# Trying substitutions in a minibinder against a transthyretin-like protein

The target is a transthyretin/hydroxyisourate hydrolase domain-containing protein from Pseudomonadota.

Target sequence: MATLSTHTLDAVDGTHAGPVEVELVRLTNDGGRERVFLSSTDEGGRLSQHMDLSGYDARDRYELIFGIGQHFATHANARLGERIVEDVIVRLRLPDPDGKYHIPIILAPNGASLWWSS

Starting binder: MTKKEFLELAELLEEIALEEVKKGRRVVAFLAEGEDITPYRYETEDSKPDEVTHQIEVQDGPYKIAMYIF

The two are predicted to dock like this:
């Protein structure tokens, strides 16, 4: 059993960002997409999701998708200006079916900082 | 980097943050060690919000610092 976890943070307020929608999809060999999970971070900006990756190829590609538009749209802060980024998407591998993958993200209205915490 | 080097870097960046606040800017920083991520805010009553003018990021192994200057 693998685990994907994240911590979503807000650079404008210097706080945890929550809820933020988080989706993981597997890119299939025929060019399609298969959802692994769809969830959200909690009020503290945290999510930890168990996944059964047994039976998949270690070279498979995934997209981890953070839906950030609603976070900034629901802030009562009109001074942030116009924003065009609705999602942040990272393409990655998950080669260890027992791996623990912690991938935090810091959100600004017009940018993001994402890293693998290993 | 070592934990000692990480803490020394964090102190240096805090000095920078405090100097920016003296100029009327606001600074937000995040310090990470593994899954332990702590936000810090540096501001005064007169600090202007919201447009990031500078961003500093450092990452090495389990350590990350991200600093946003407004």
């Amino acid at each position: 059993m693998a685990t994907l976890s994240t911590h979503t943070l807000d650079a404008v307020d210097g706080t945890h960002a929550g809820p933020v929608e988080v989706e993981l999809v597997r890119l299939t060999n025929d060019g399609g997409r298969e959802r692994v999970f769809l969830s959200s971070t909690d009020e503290g900006g945290r999510l930890s999701q168990h996944m059964d990756l047994s039976g998949y190829d270690a070279r498979d590609r995934y997209e981890l998708i953070f839906g950030i538009g609603q976070h900034f749209a629901t802030h009562a802060n009109a001074r942030l200006g116009e924003r065009i980024v609705e999602d942040v998407i990272v393409r990655l591998r998950l080669p260890d079916p027992d791996g623990k993958y912690h991938i935090p993200i810091i959100l600004a209205p017009n940018g993001a900082s994402l890293w693998w915490s290993s | 980097m070592t934990k000692k080097e990480f803490l020394e870097l964090a102190e240096l960046l805090e000095e920078i943050a405090l100097e920016e606040v003296k100029k009327g800017r606001r600074v937000v920083a995040f310090l990470a060690e593994g899954e332990d991520i702590t936000p810090y805010r540096y501001e005064t009553e007169d600090s202007k919000p919201d447009e990031v003018t500078h961003q500093i990021e450092v990452q090495d192994g389990p350590y990350k610092i991200a600093m946003y200057i407004f």

All structures and outcomes here are computed predictions, and none has been confirmed by experiment.

## Trial 1: P49->H + D50->T + Y68->I

For this binder, P49->H + D50->T + Y68->I is predicted to hinder binding severely. In the starting design, loop residues P49 and D50 rest against target R79, while Y68, on the fourth strand, covers target A11 and I106. The variant cannot be placed reliably, so the cause is unclear. The starting design remains the template, the best design so far and the basis for each comparison.

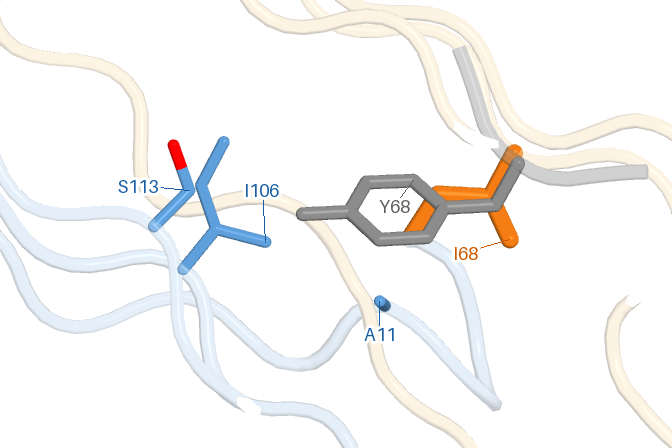
Y68->I overlaid on the template's pose, with the old side chain gray, the new one orange, and target A11, I106 and S113 blue. Only one of the repeated predictions is pictured each time, with dashes for its possible hydrogen bonds; the text goes by what most predictions agree on, which may be fewer bonds.

## Trial 2: E51->I + A66->S

If we introduce E51->I + A66->S, we can expect much looser binding. Binder E51 has no stable partner in the template, and A66 only grazes target I106. Serine may sit poorly beside that hydrophobic residue, but with no dependable structure for the variant, the contacts do not explain the loss.

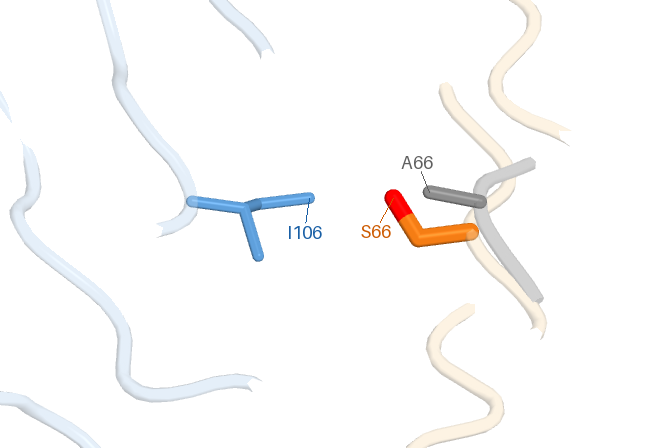
A66->S beside target I106, superimposed on the template's pose.

## Trial 3: F30->Y + E35->Q

Should F30->Y + E35->Q be made, recognition of the target is predicted to deteriorate. Binder F30, on the first strand, lies against target L9, A11, G14 and I106, and E35 meets target H102. The patch under F30 is largely nonpolar and may not welcome a hydroxyl, although the variant's placement is too uncertain to confirm this.

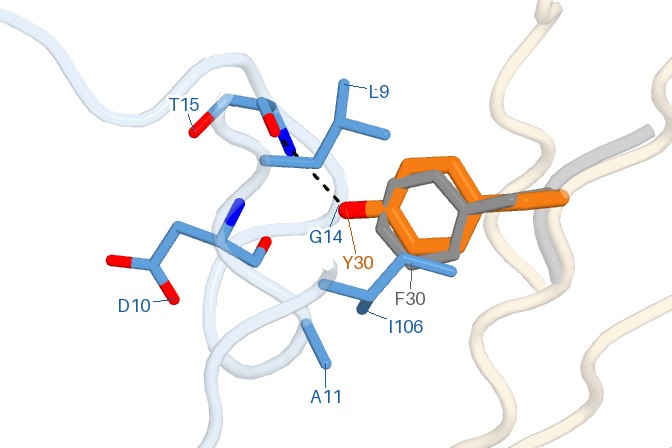
F30->Y among target L9, A11, G14 and I106.

## Trial 4: I37->N + D50->M + Y68->F

The sequence containing I37->N + D50->M + Y68->F is modelled to bind far more loosely, with no clear binding arrangement. In the template, I37 on the second strand nestles among target H7, L9, P104 and W115. Putting a polar amide there is a plausible culprit, though the other substitutions could contribute.

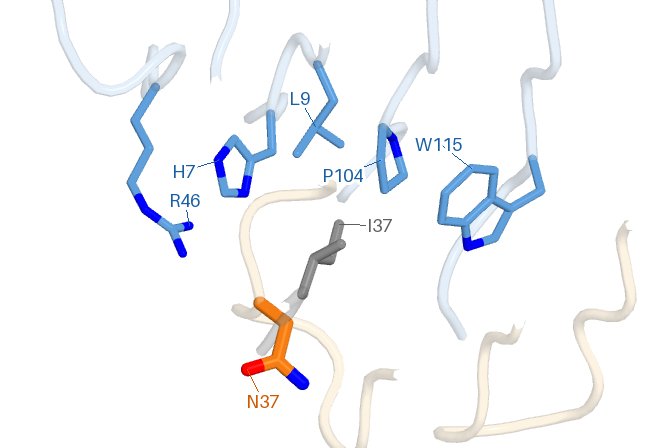
I37->N laid onto the template's pose near target H7, L9, P104 and W115.

## Trial 5: V28->S + Y68->F

For this binder, V28->S + Y68->F is predicted to help binding. Where valine simply rests against target A11 and G14, S28 hydrogen-bonds to the backbone of both. F68 keeps the ring's contacts with target A11 and I106 without the tyrosine hydroxyl. Nearby, binder P39 picks up target T15 and H16, binder F70 reaches target A11, and binder R41 leaves target G14.

The pair probably matches the surface better, offering a hydroxyl to exposed backbone and a plain ring to nonpolar side chains. This variant becomes the template.

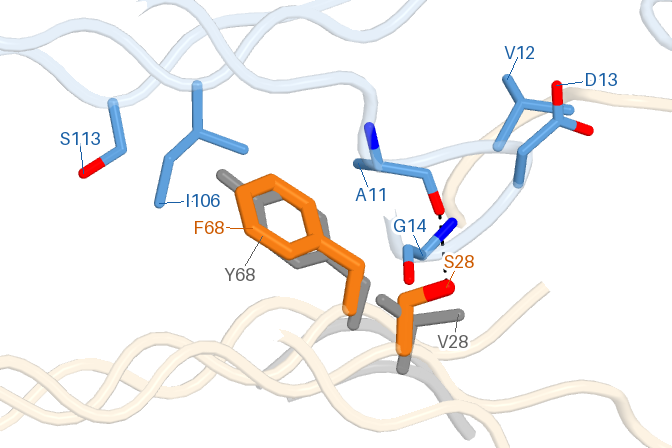
V28->S + Y68->F with target A11, G14 and I106.

## Trial 6: F30->I + D50->Y + V52->H

With F30->I + D50->Y + V52->H, the prediction is much looser binding. The template uses F30 on the patch around target L9, D50 against target R79, and the V52 backbone in a hydrogen bond to target N110. No trustworthy complex emerges for the variant. Isoleucine may cover the patch less well than a flat ring, but the loop substitutions are suspects too.

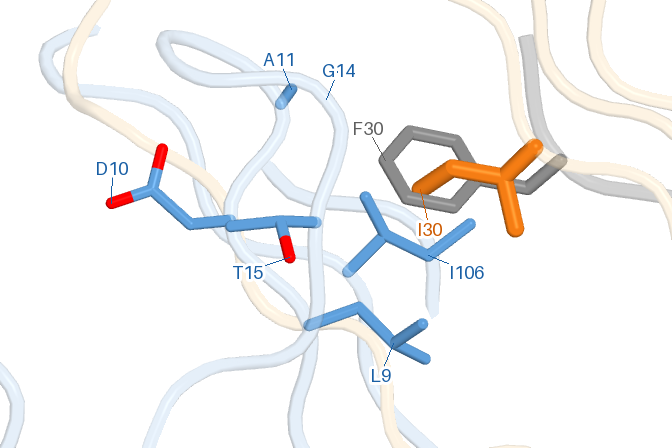
F30->I overlaid on the template's pose, facing target L9, A11, G14 and I106.

## Trial 7: S28->F + F70->V

Should S28->F + F70->V be made, predicted recognition deteriorates sharply. F28 lies on target V12, D13 and G14, but its ring cannot make serine's hydrogen bonds. V70 hardly reaches target A11 and V12, which F70 covers, and binder R26 loses its bond to the target V12 backbone. The pair seems to add bulk where a hydroxyl fits and remove it where a ring is useful.

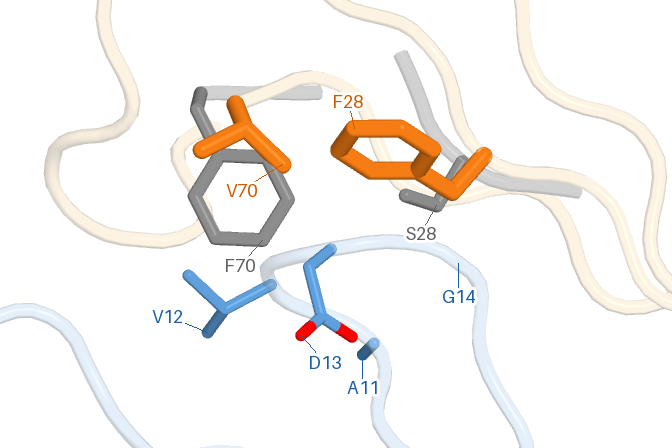
S28->F + F70->V along target A11 to G14.

## Trial 8: R26->F + A66->L

The sequence carrying R26->F + A66->L is expected to bind more loosely. F26 leans on target V12 in place of arginine's hydrogen bond to its backbone. L66 reaches target I106 and W115, where alanine only skims the surface. Binder Q55 takes over from E57 in bonding to target S113, and binder Q59 loses target W115. The added hydrophobic contact apparently does not repay what is disturbed.

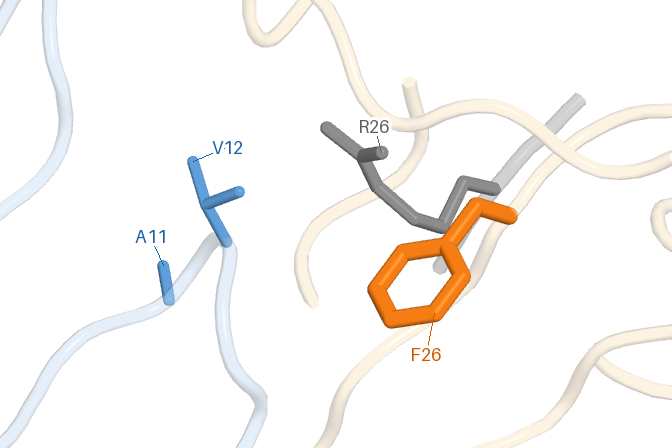
R26->F next to target A11 and V12.

## Trial 9: S28->T + P39->N

In this binder, S28->T + P39->N hinders predicted binding. T28 keeps the hydrogen bond to the target A11 backbone but loses the one to G14. N39 sits against target G14 and T15, whereas proline meets T15 and H16. Threonine's extra methyl group may crowd the target loop, though its effect cannot be separated from the loss of proline.

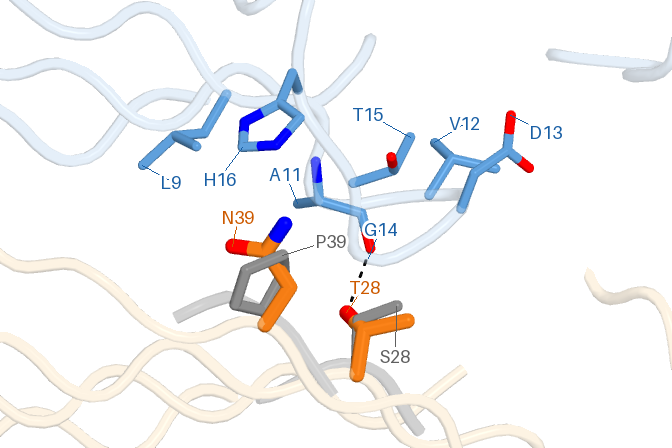
S28->T + P39->N with target A11, G14, T15 and H16.

## Trial 10: R26->K + E35->H + E57->K

If we introduce R26->K + E35->H + E57->K, the modelled result is far looser binding. Each original residue makes a hydrogen bond: R26 to the target V12 backbone, E35 through its own backbone to target R46, and E57 to target S113. The variant finds no convincing position. Disrupted polar contacts or the shift toward positive charge could be responsible.

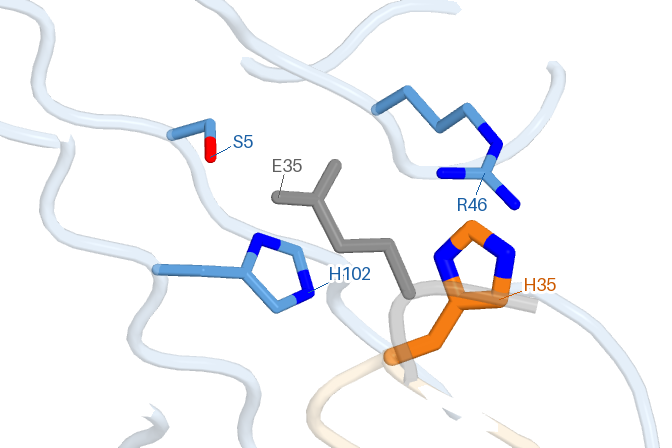
E35->H superimposed on the template's pose near target S5, R46 and H102.

## Trial 11: E35->D + K64->W

Should E35->D + K64->W be made, recognition is expected to fall steeply. D35 preserves glutamate's contacts with target R46 and H102. W64 still touches target W115 but lacks lysine's hydrogen bond to target S113, and binder Q59 comes away from W115. The visible losses point toward position 64, without clearing aspartate.

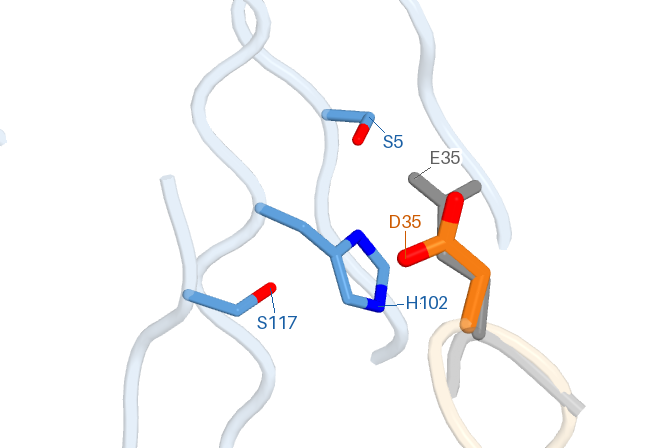
E35->D with target S5, H102 and S117.

## Trial 12: S28->E + P39->K

The sequence containing S28->E + P39->K is predicted to bind much more weakly. These substitutions replace the serine bonded to target A11 and G14 and the proline resting on target T15 and H16. Long, charged side chains may not fit so close to the target backbone, but the new contacts cannot be read with confidence.

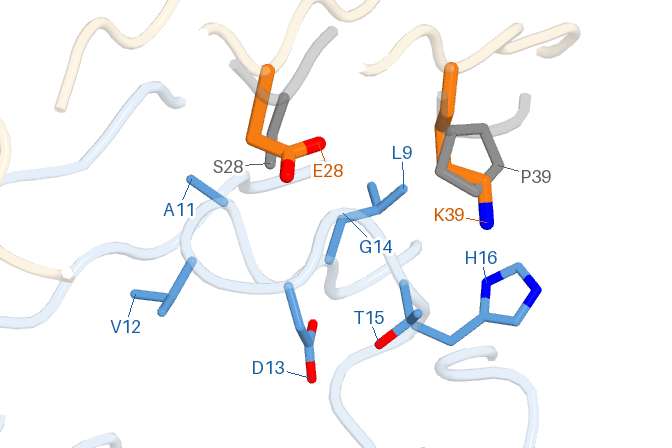
S28->E + P39->K beside target L9 and the stretch from A11 to H16.

## Trial 13: E35->D + D50->A + F68->I

For this binder, E35->D + D50->A + F68->I is computed to hinder binding. D35 keeps target H102 but loses the backbone hydrogen bond to target R46, and A50 only brushes target R79 and L80. I68 retains target A11 while losing I106, which suggests that it takes a ring to span the two.

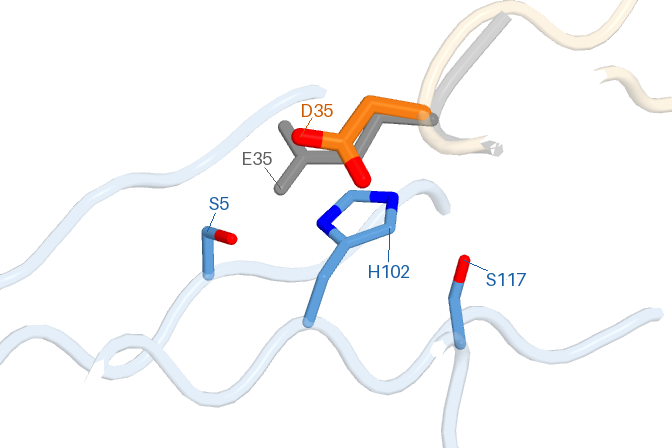
E35->D near target S5, H102 and S117.

## Trial 14: I37->V + K64->F

If we introduce I37->V + K64->F, we see looser predicted binding. Valine, one carbon smaller, holds target H7 and L9 but no longer reaches P104 or W115. F64 stays against target W115 and, like tryptophan before it, gives up the hydrogen bond to target S113. Either loss could account for the decline.

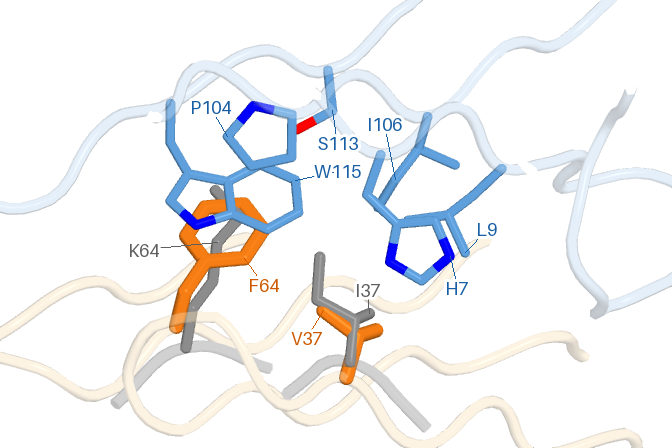
I37->V + K64->F with target H7, L9, P104, S113 and W115.

## Trial 15: R41->Y + P49->S + E51->I

Should R41->Y + P49->S + E51->I be made, recognition is predicted to improve. Y41 trades arginine's hydrogen bond to the target D13 backbone for packing against D13 and G14. I51 contacts target A78, E82 and N110, where glutamate meets only N110. Position 49 has no lasting contact before or after. Elsewhere, binder Q55 gains a hydrogen bond to the target A112 backbone, and binder D50 leaves target R79.

Broader packing at 41 and 51 is the likely benefit. I51 also appears in trial 2, so that loss may reflect A66->S or the different surroundings. All three substitutions enter the template.

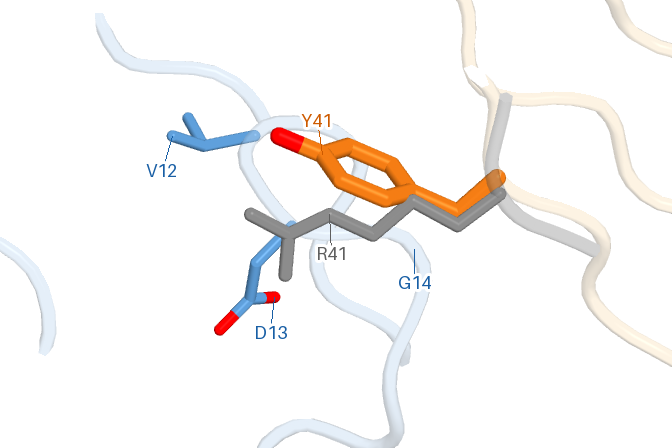
R41->Y beside target V12, D13 and G14.

## Trial 16: S28->V + Q55->A

The sequence with S28->V + Q55->A is modelled to bind far more loosely. V28 loses serine's hydrogen bond to target A11 and makes only glancing contact with that loop. A55 drops the bond to target A112 and finds no replacement. Together they suggest that side-chain bonds to the target backbone matter here.

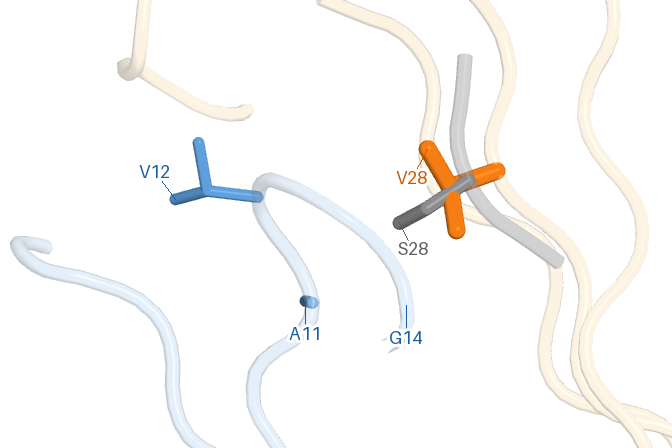
S28->V with target A11, V12 and G14.

## Trial 17: F30->V + F68->L

For this binder, F30->V + F68->L is expected to hinder binding greatly. Both template rings press on target A11 and I106, and F30 also covers target L9 and G14. The variant has no well-defined placement, plausibly because the smaller aliphatic side chains leave this hydrophobic center underfilled.

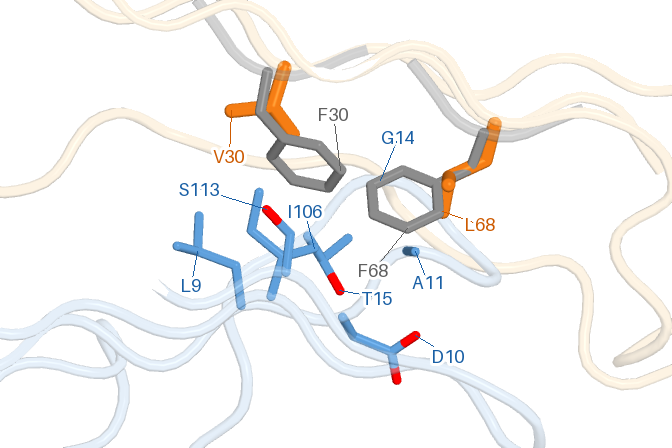
F30->V + F68->L laid onto the template's pose around target L9, A11, G14 and I106.

## Trial 18: A32->L + Y41->R

If we introduce A32->L + Y41->R, predicted binding becomes much looser. L32 makes fuller contact with target W115 than alanine does, but binder I37 loses target P104 and W115, as though displaced. R41 regains its hydrogen bond to target D13 while giving up tyrosine's contact with G14. Crowding and the missing ring may both contribute.

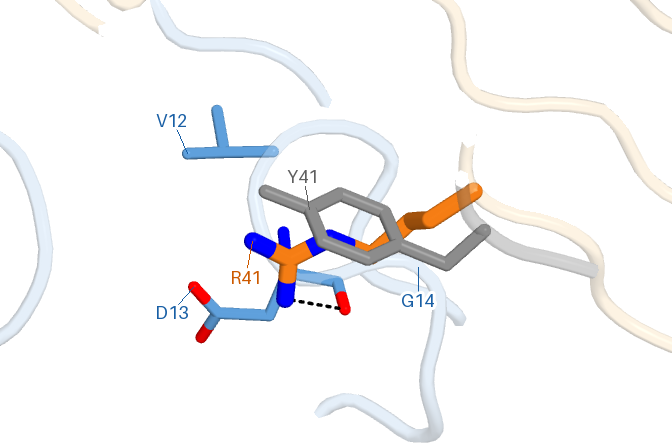
Y41->R next to target V12, D13 and G14.

## Trial 19: F30->W + E35->Y + F70->M

Should F30->W + E35->Y + F70->M be made, modelled recognition deteriorates drastically. W30 gains target D10, but both it and M70 lose target A11, and Y35 lacks the backbone bond to target R46. The whole binder shifts, parting I51 from target N110 and Q55 from target A112. The larger ring at 30 may be levering it out of place, though no variant isolates that effect.

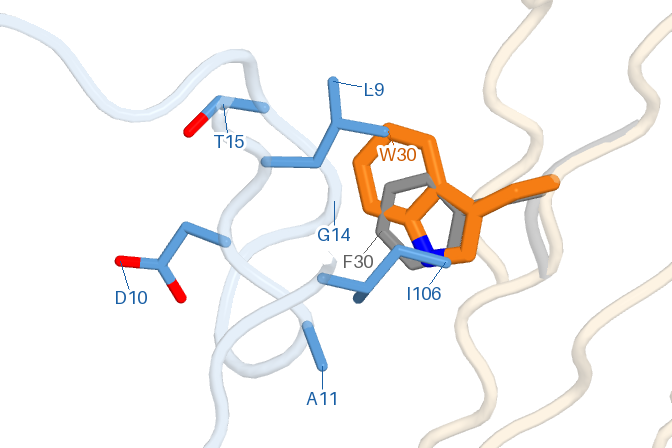
F30->W among target L9, D10, A11, G14 and I106.

## The final design: V28->S + R41->Y + P49->S + E51->I + Y68->F

The best design is the template from trial 15, which also carries the substitutions from trial 5. Its interface is modelled with confidence, and it is predicted to bind far better than the starting design.

Final sequence: MTKKEFLELAELLEEIALEEVKKGRRVSAFLAEGEDITPYYYETEDSKSDIVTHQIEVQDGPYKIAMFIF

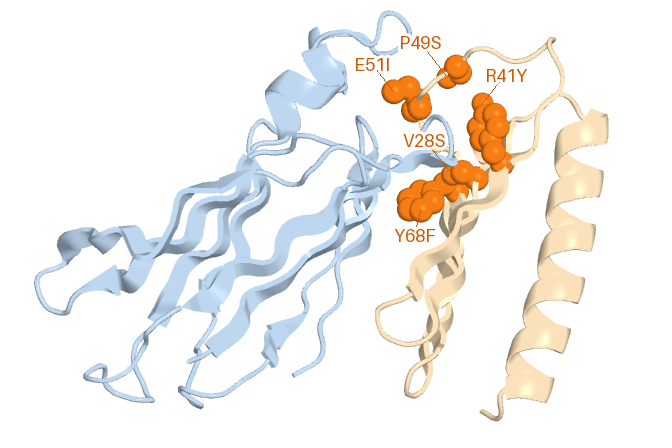
The final complex, with the target pale blue, the binder pale orange, and side chains that differ from the start as orange spheres.

## What this target wants from a binder

Every trial changes several residues, so preferences at single positions are inferences. At the center, the predictions favor hydrophobic cover: binder F30 and F68 over target A11 and I106, F70 over target A11 and V12, and I37 reaching from target H7 and L9 to P104 and W115.

Around that center, they favor well-placed hydrogen bonds. A small serine at binder position 28 reaches the target A11 backbone, R26 and Q55 reach the backbones of target V12 and A112, and E57 and K64 engage target S113. Further packing comes from binder Y41 on target D13 and G14, and from I51 against target A78, E82 and N110.

The predictions argue against replacing the central phenylalanines with nonaromatic residues, enlarging F30, shortening I37 or making it polar, and putting anything bigger than serine at 28. Variants with aromatic residues at 26 or 64, or leucine at 32 or 66, also fare worse. Extra bulk appears most useful where it adds packing and leaves the neighboring anchors in place.